A phenylalanine on one of the target's helices lay at the centre of this site, ringed in the starting model by hydrophobic side chains from the binder. The target was a Pseudomonas protein of the phage tail assembly chaperone (TAC) family, and the binder a helical miniprotein of 72 residues. All structures and binding effects here were model predictions, and experiments might show something different.

Target sequence: MELNIKSLDAAGAFVGLPVKKDIEWFSGGKKQKATVYIRLDSFQEMNRRWEDQGRGVDVFASRIAHGTCKKDGSPVFTVEDVLGTGATGRGPLCAQLTLALLDALNEVNGIKQDEAEKK

Starting binder: SREESRRRLRTFMNSIRVFFGPEAAEELLRLAREELGDDADDEEMFRFLNRLFFTGEFTEILRRVLERRARQ

Predicted complex (target, then binder):
Amino acid sequence: MELNIKSLDAAGAFVGLPVKKDIEWFSGGKKQKATVYIRLDSFQEMNRRWEDQGRGVDVFASRIAHGTCKKDGSPVFTVEDVLGTGATGRGPLCAQLTLALLDALNEVNGIKQDEAEKK
Amino acid sequence: SREESRRRLRTFMNSIRVFFGPEAAEELLRLAREELGDDADDEEMFRFLNRLFFTGEFTEILRRVLERRARQ
């Protein structure tokens, strides 16, 4: 293709808006449901995660906090919210919610198992 | 560096222990050694686990460990 805005747009070369995902998990003795929006990976978002990793920031909390948002694009979590280290007195996210969020993140931005083996 | 690779692996595994418990951490290490061989260094171990983290297999493994613990 010729490199121009129209051909790039048709090829899906621009990072789109956050993707709506409905998630479910069990906590408090019952099935919980929520809607979350997943930011598409961009060079900027991947670089932010890499910088956090280099500083020793928890990779799970970093991915969840930076990769999820509300419909309007504003954050749902800080890294501290996910880890339970903020001033609120809440603990970390429970395992089942953490898994549901990781599944949603991987469904949108993950790599396939066979592609992981190529590298 | 070897020290950096060891730190990254330790940090990753500590995060697993925080969110999913020590059995989950040991299972992931066991699977990594099974795939890479017993002589894999910390850099190889970290790269394998870090890439696995971005796949659906990662969460499947963790759910199986959590379900197994719930039956005990």

That central residue was target Phe60. Around it lay binder Phe12, Ser15, Ile16, Phe19 and Phe20 from helix 1, Phe53 from helix 3 and Phe58 from helix 4. Helix 4 also ran along target Leu99 and Asp103, while the end of helix 3 and the following loop met target Asn106 and Ile111.

## Mutant 1: helices 1, 3 and 4

The combination of F20W, F53Y, F54I and G56N was predicted to be a much worse binder than the starting design. Binder Phe20 had rested against target Phe60, Ala95, Thr98 and Leu99, Phe53 against Phe60, Arg63 and Leu102, and Phe54 against Arg63 and Ile111. Binder Gly56 had only grazed target Asn106. The mutant could not be placed reliably, so its contacts were unknown. Larger rings may have crowded the hydrophobic patch, but no single change could be blamed.

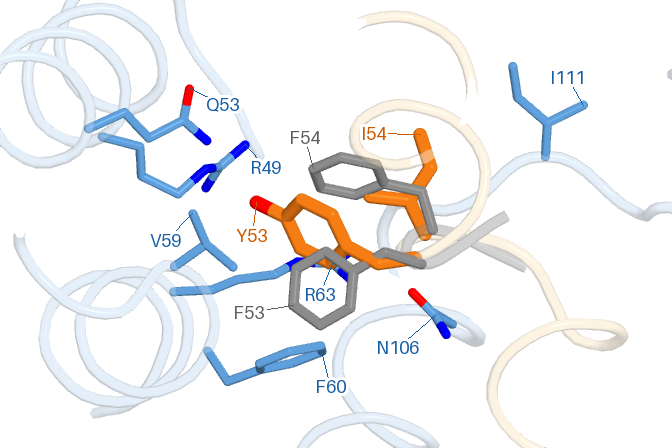
Binder changes F53Y and F54I near target Phe60, Arg63, Asn106 and Ile111, with old side chains in gray, new ones in orange and target residues in blue. Here and below, any dashes link polar atoms that lie close in one sampled model; the discussion ignores those that don't recur across predictions.

## Mutant 2: leucine at position 59

All told, the T59L variant was expected to bind the target more weakly. Binder Thr59, on helix 4, had touched target Leu99 and Asp103 and hydrogen-bonded to the aspartate. No dependable complex emerged for the mutant. Leucine is bulkier and has no hydroxyl, so it may have left the carboxylate beside a greasy group with no partner.

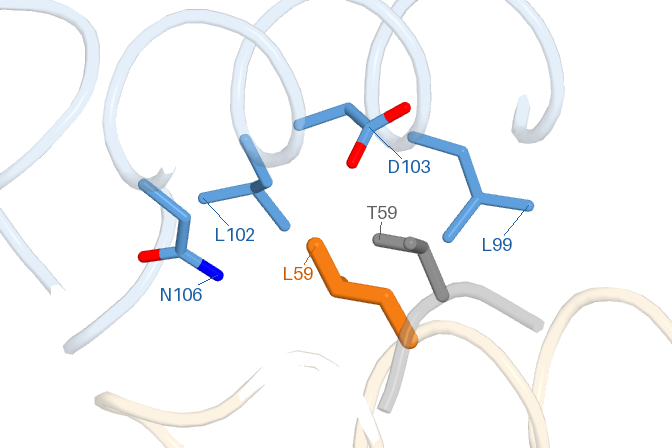
Binder change T59L beside target Leu99, Leu102, Asp103 and Asn106.

## Mutant 3: serine at position 59

The T59S mutant was predicted to bind less avidly than the best design so far, still the starting one. Its placement was also uncertain. Serine kept a hydroxyl that could in principle reach target Asp103, but lacked threonine's methyl group. Taken with the leucine result, this suggested that the position needed both a hydrogen-bonding group and a little compact packing near target Leu99.

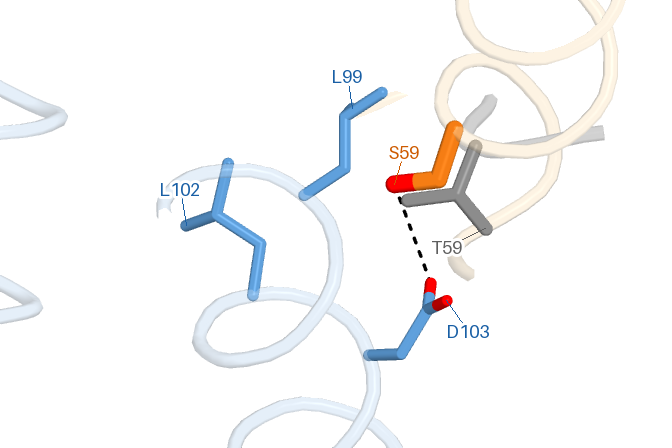
Binder change T59S beside target Leu99, Leu102 and Asp103.

## Mutant 4: the end of helix 3

The computed verdict on R51K, F53L, F54W and T55V together was detrimental. Binder Arg51 had leaned on target Lys119. The backbones of binder Phe53 and Thr55 had hydrogen-bonded to target Asn106, and that of Phe54 to the backbone of target Ile111. Such bonds can survive a substitution, but only if the new side chains let the main chain sit in the same place. Reshaping this corner may have prevented that, though the model gave no trustworthy arrangement to inspect.

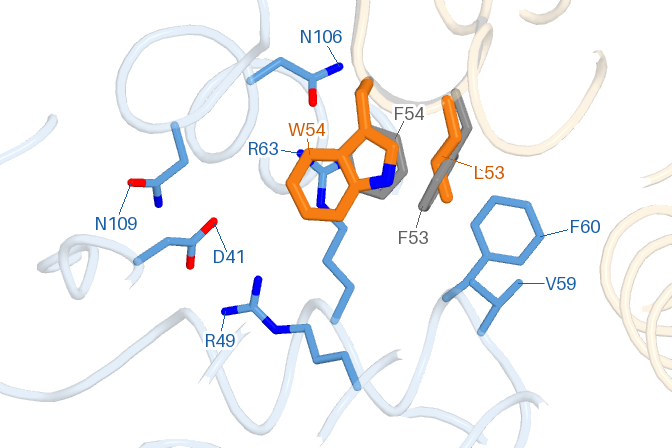
Binder changes F53L and F54W near target Val59, Phe60, Arg63 and Asn106.

## Mutant 5: glutamine at position 16

With I16Q, predicted binding was diminished. Binder Ile16, on helix 1, had lain directly against target Phe60, and the mutant found no convincing position on the target. A polar amide was probably a poor substitute in a hydrophobic cluster, where it would give up water and gain little in return.

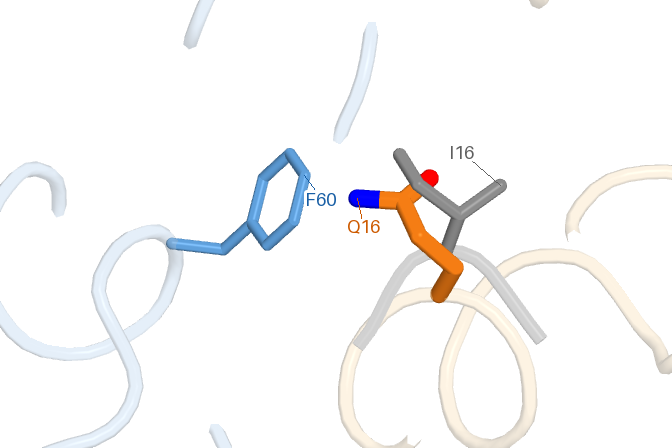
Binder change I16Q next to target Phe60.

## Mutant 6: valine at position 16

Against the best design so far, I16V was predicted to bind better, and it was carried forward. Binder Val16 touched target Phe60 just as isoleucine had, so the contacts did not explain the gain. Unlike glutamine, valine preserved the branched, nonpolar character of the position.

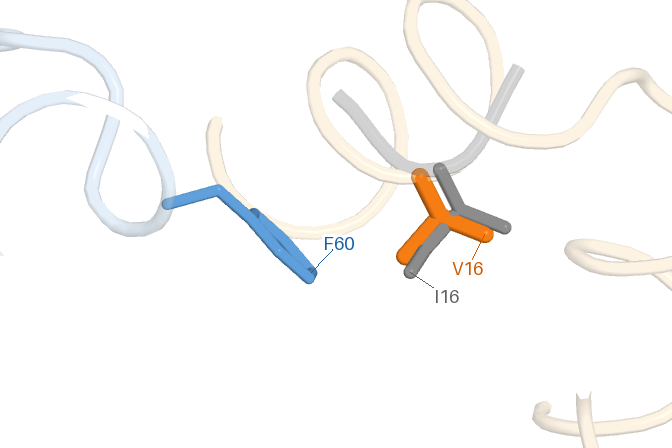
Binder change I16V next to target Phe60.

## Mutant 7: histidine at position 53

F53H made what was probably a far better binder, by the model's estimate, and was kept. Binder Phe53 had by then been wedged among target Val59, Phe60, Arg63 and Leu102. His53 retained the contact with Phe60 and the backbone hydrogen bond to target Asn106, while giving up the other packing.

New contacts appeared elsewhere: binder Arg8 and Phe46 reached target Trp50, and binder Ser15 hydrogen-bonded to the backbone of target Val59. One reading was that a smaller, more polar ring suited the border between Phe60 and the charged Arg63, and let the binder settle more closely.

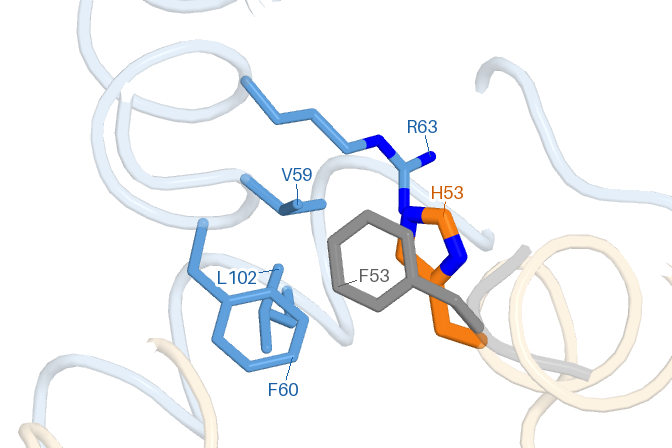
Binder change F53H among target Val59, Phe60, Arg63 and Leu102.

## Mutant 8: lysine at position 60

On balance, the E60K variant was expected to bind about the same, and it was not retained. Neither glutamate nor lysine at this position on binder helix 4 made a lasting contact with the target, which probably explained why reversing the charge mattered so little.

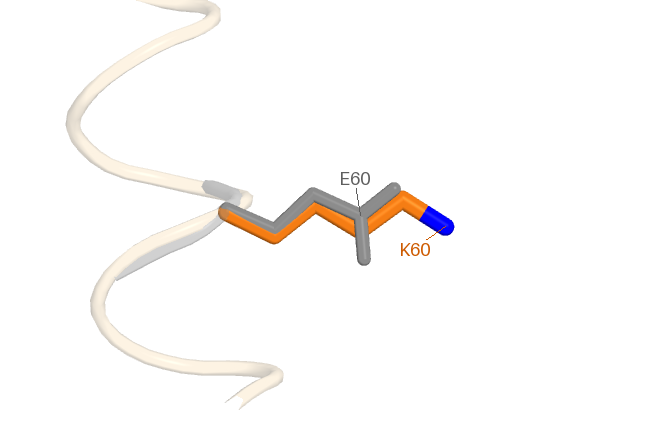
Binder change E60K, with no target residue close enough to be drawn.

## Mutant 9: asparagine at position 46

The F46N mutant was predicted to bind more avidly than the best design so far, and took its place. Binder Phe46, on helix 3, had rested on target Trp50 and Gln53. Asn46 traded that packing for a hydrogen bond to Gln53, a natural pairing of amides. On helix 1, binder Arg8 gained a backbone hydrogen bond with Gln53 and a contact with target Gly54, and binder Thr11 came against Gln53. Removing the large ring may have made room for helix 1 to close in.

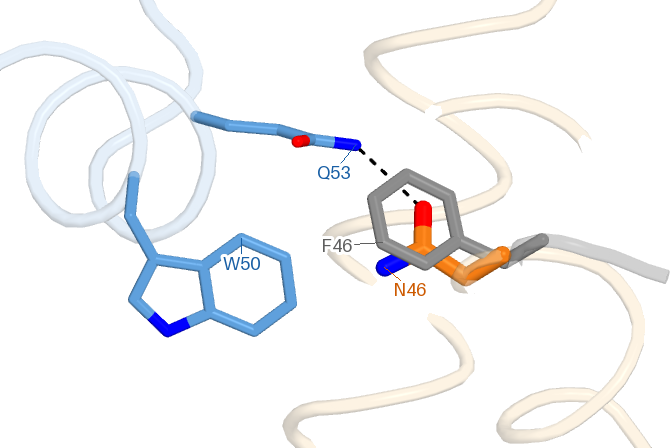
Binder change F46N beside target Trp50 and Gln53.

## Mutant 10: positions 20, 46, 58 and 66

Together, F20L, N46I, F58Y and L66N were judged strongly detrimental to predicted binding. No reliable complex was obtained. Isoleucine could not supply the side-chain hydrogen bond that binder Asn46 had offered target Gln53, and binder Phe20 and Phe58 had both bordered target Phe60. Binder Leu66 had merely brushed target Ala95 and Leu99. Disturbing both the aromatic cluster and its polar edge could account for the loss, but the shares could not be separated.

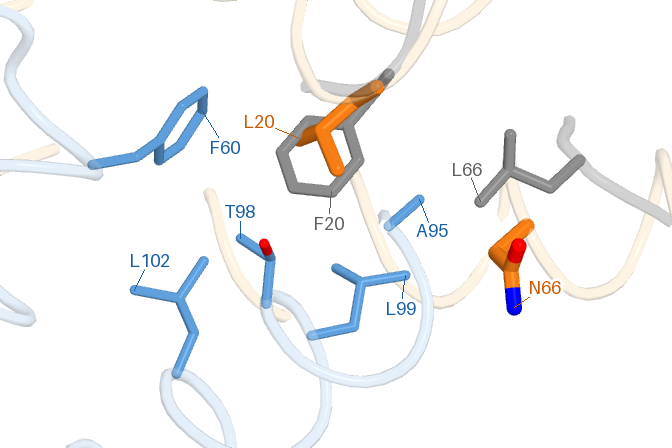
Binder changes F20L and L66N near target Phe60, Ala95, Thr98 and Leu99.

## Mutant 11: valine at position 11

With T11V, computed binding was essentially preserved, and the change was set aside. Binder Val11 lay against target Gln53 and Gly56 as threonine had, and binder Ser15 added packing on target Asp58. Threonine and valine have nearly the same shape, so the hydroxyl apparently contributed little here.

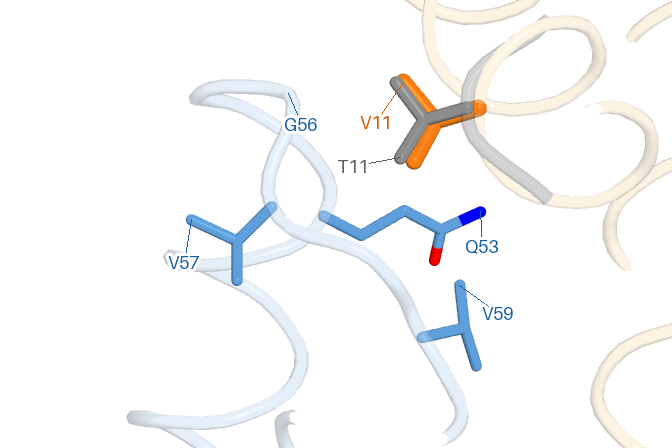
Binder change T11V near target Gln53, Gly56, Val57 and Val59.

## Mutant 12: positions 16, 53, 58 and 63

Relative to the best design so far, the mutant carrying V16A, H53Y, F58R and R63H was predicted to bind much worse. Binder Val16, His53 and Phe58 had all touched target Phe60, while binder Arg63 had lain across target Leu99 and formed a salt bridge with Asp103. The new arrangement remained unresolved. Lost packing, a larger ring at 53, a charge in the hydrophobic cluster and a missing salt bridge were all plausible causes.

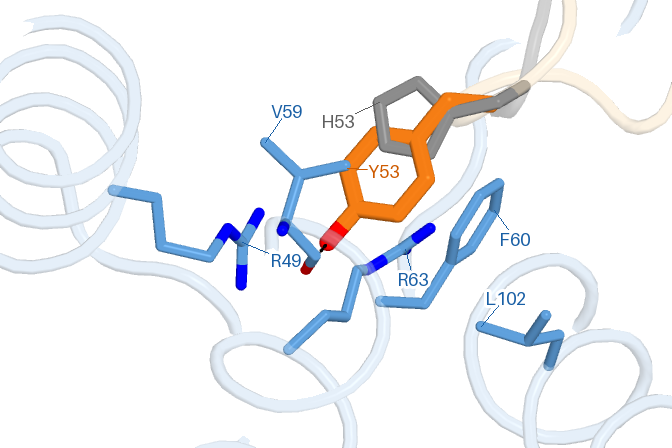
Binder change H53Y near target Val59, Phe60, Arg63 and Leu102.

## Mutant 13: tryptophan at position 50

N50W came out as probably a neutral change for binding and was not adopted. Binder Asn50, on helix 3, had hydrogen-bonded to target Gln53. The tryptophan instead spread over target Arg49, Trp50 and Gln53, and binder Ser15 and Phe19 adjusted their contacts around target Phe60. The added packing may simply have offset the lost hydrogen bond.

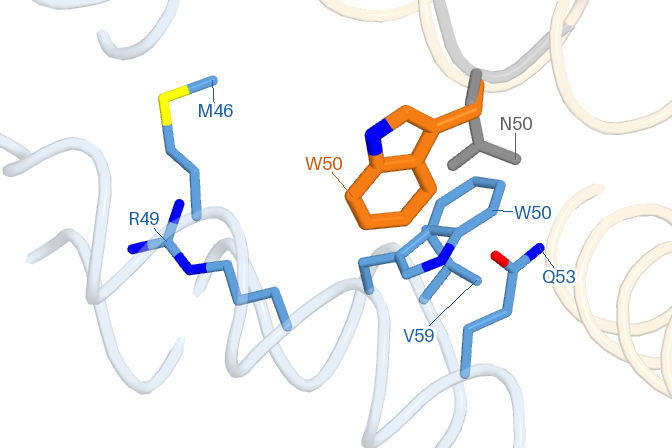
Binder change N50W beside target Arg49, Trp50 and Gln53.

## Mutant 14: positions 8, 12, 50 and 66

Overall, the variant with R8E, F12Y, N50I and L66E was expected to bind far more weakly. Binder Arg8 had packed along target Trp50, Gln53 and Gly54 and hydrogen-bonded to the Trp50 backbone, whereas Glu8 scarcely reached Gly54. Binder Tyr12 kept its predecessor's contacts with target Val59 and Phe60 and added Trp50 and Gln53. Binder Ile50 touched target Trp50 but lost the bond to Gln53, and Glu66 stayed peripheral.

Binder Arg7 and Ser15 also lost their hydrogen bonds to the target backbone. The new packing seemed a poor exchange for this polar network, although no change was tested alone.

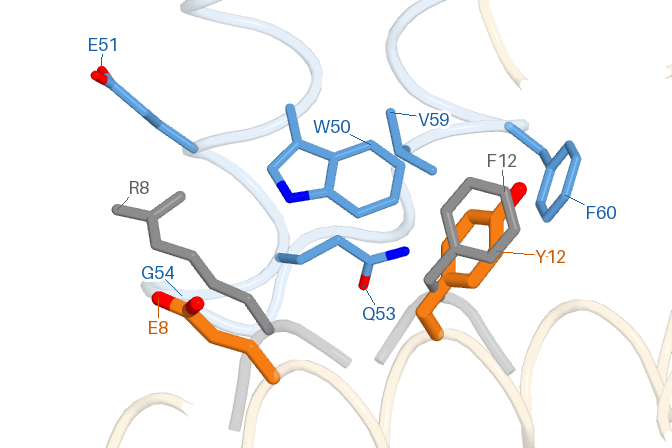
Binder changes F12Y and R8E near target Trp50, Gln53, Gly54, Val59 and Phe60.

## Mutant 15: positions 19, 52, 57 and 66

The mutant combining F19Y, L52A, E57D and L66F was predicted to bind much less avidly than the best design so far. Binder Phe19 had nestled among target Asp58, Phe60, Val82, Leu83, Pro92 and Thr98, a largely nonpolar pocket where a hydroxyl might be hard to accommodate. Binder Glu57 had hydrogen-bonded to target Gln113 but sat near the like-charged Glu117, and aspartate kept that charge. Binder Leu52 and Leu66 had little or no contact with the target. With no credible placement for the mutant, the cause stayed open.

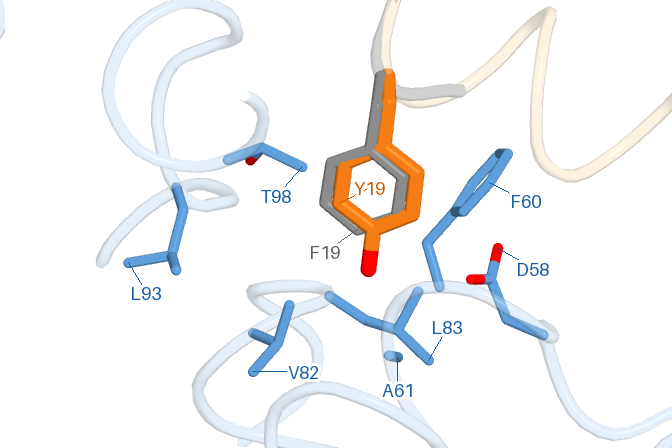
Binder change F19Y among target Asp58, Phe60, Val82, Leu83 and Thr98.

## Mutant 16: positions 11, 16, 50 and 57

The computed verdict on T11V, V16I, N50W and E57R together was beneficial, and all were carried forward. Binder Val11 and Ile16 kept the existing contacts at their positions. Binder Trp50 covered target Arg49, Trp50 and Gln53, this time with a hydrogen bond to Gln53 as well. Binder Arg57, on helix 4, lost glutamate's hydrogen bond to target Gln113 but still lay against it, and formed a salt bridge with target Glu117. Elsewhere, binder Arg8 added a bond to Gln53 and Phe54 reached target Met46, while Arg51 left target Ile111.

Turning repulsion into attraction at 57 was an appealing explanation, since T11V and N50W had been neutral alone and valine had earlier outdone isoleucine at 16. E57R was never isolated, however, and the changes may have cooperated.

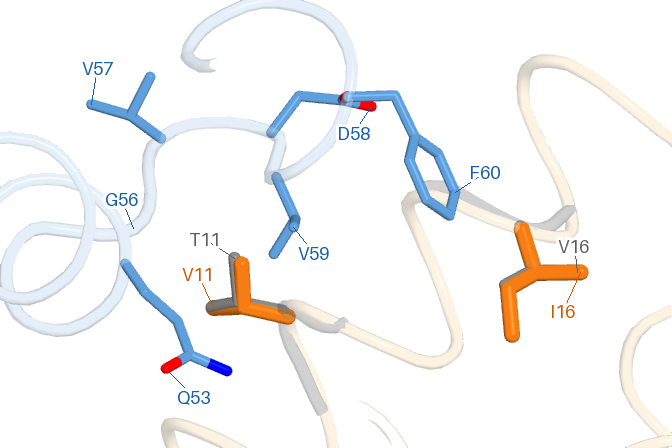
Binder changes T11V and V16I near target Gln53, Gly56, Val59 and Phe60.

## What the predictions favored

Mutant 16 was the best design overall, with a confidently modelled interface and far better predicted binding than the start. It differed from the starting binder by T11V, F46N, N50W, F53H and E57R, position 16 having returned to isoleucine.

Final binder: SREESRRRLRVFMNSIRVFFGPEAAEELLRLAREELGDDADDEEMNRFLWRLHFTGRFTEILRRVLERRARQ

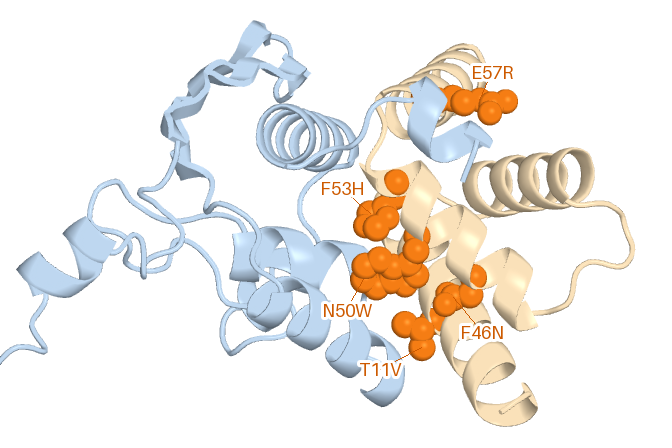
The final complex, with the target in pale blue, the binder in pale orange and the side chains that differ from the start as orange spheres.

The predictions favored a hydrophobic collar around target Phe60, built from binder phenylalanines at 12, 19, 20 and 58, with valine or isoleucine at 16. At binder position 53, histidine was strongly preferred to phenylalanine, with the backbone from 53 to 55 bonded to target Asn106 and Ile111. Target Leu99 and Asp103 were well served by binder Thr59 and Arg63, each combining packing with a polar interaction.

Toward target Trp50 and Gln53, the best models used binder Arg8 and a small hydrogen-bonding asparagine at 46, while position 50 accepted asparagine or tryptophan. Arginine at binder position 57 complemented target Glu117, though its own contribution was unproven.

The clearest things to avoid were glutamine at binder position 16, leucine or serine at 59, and a return to phenylalanine at 46 or 53. Replacing the collar's phenylalanines or removing the arginines at 8 and 63 also went with poorer predicted binding, but only ever alongside other changes.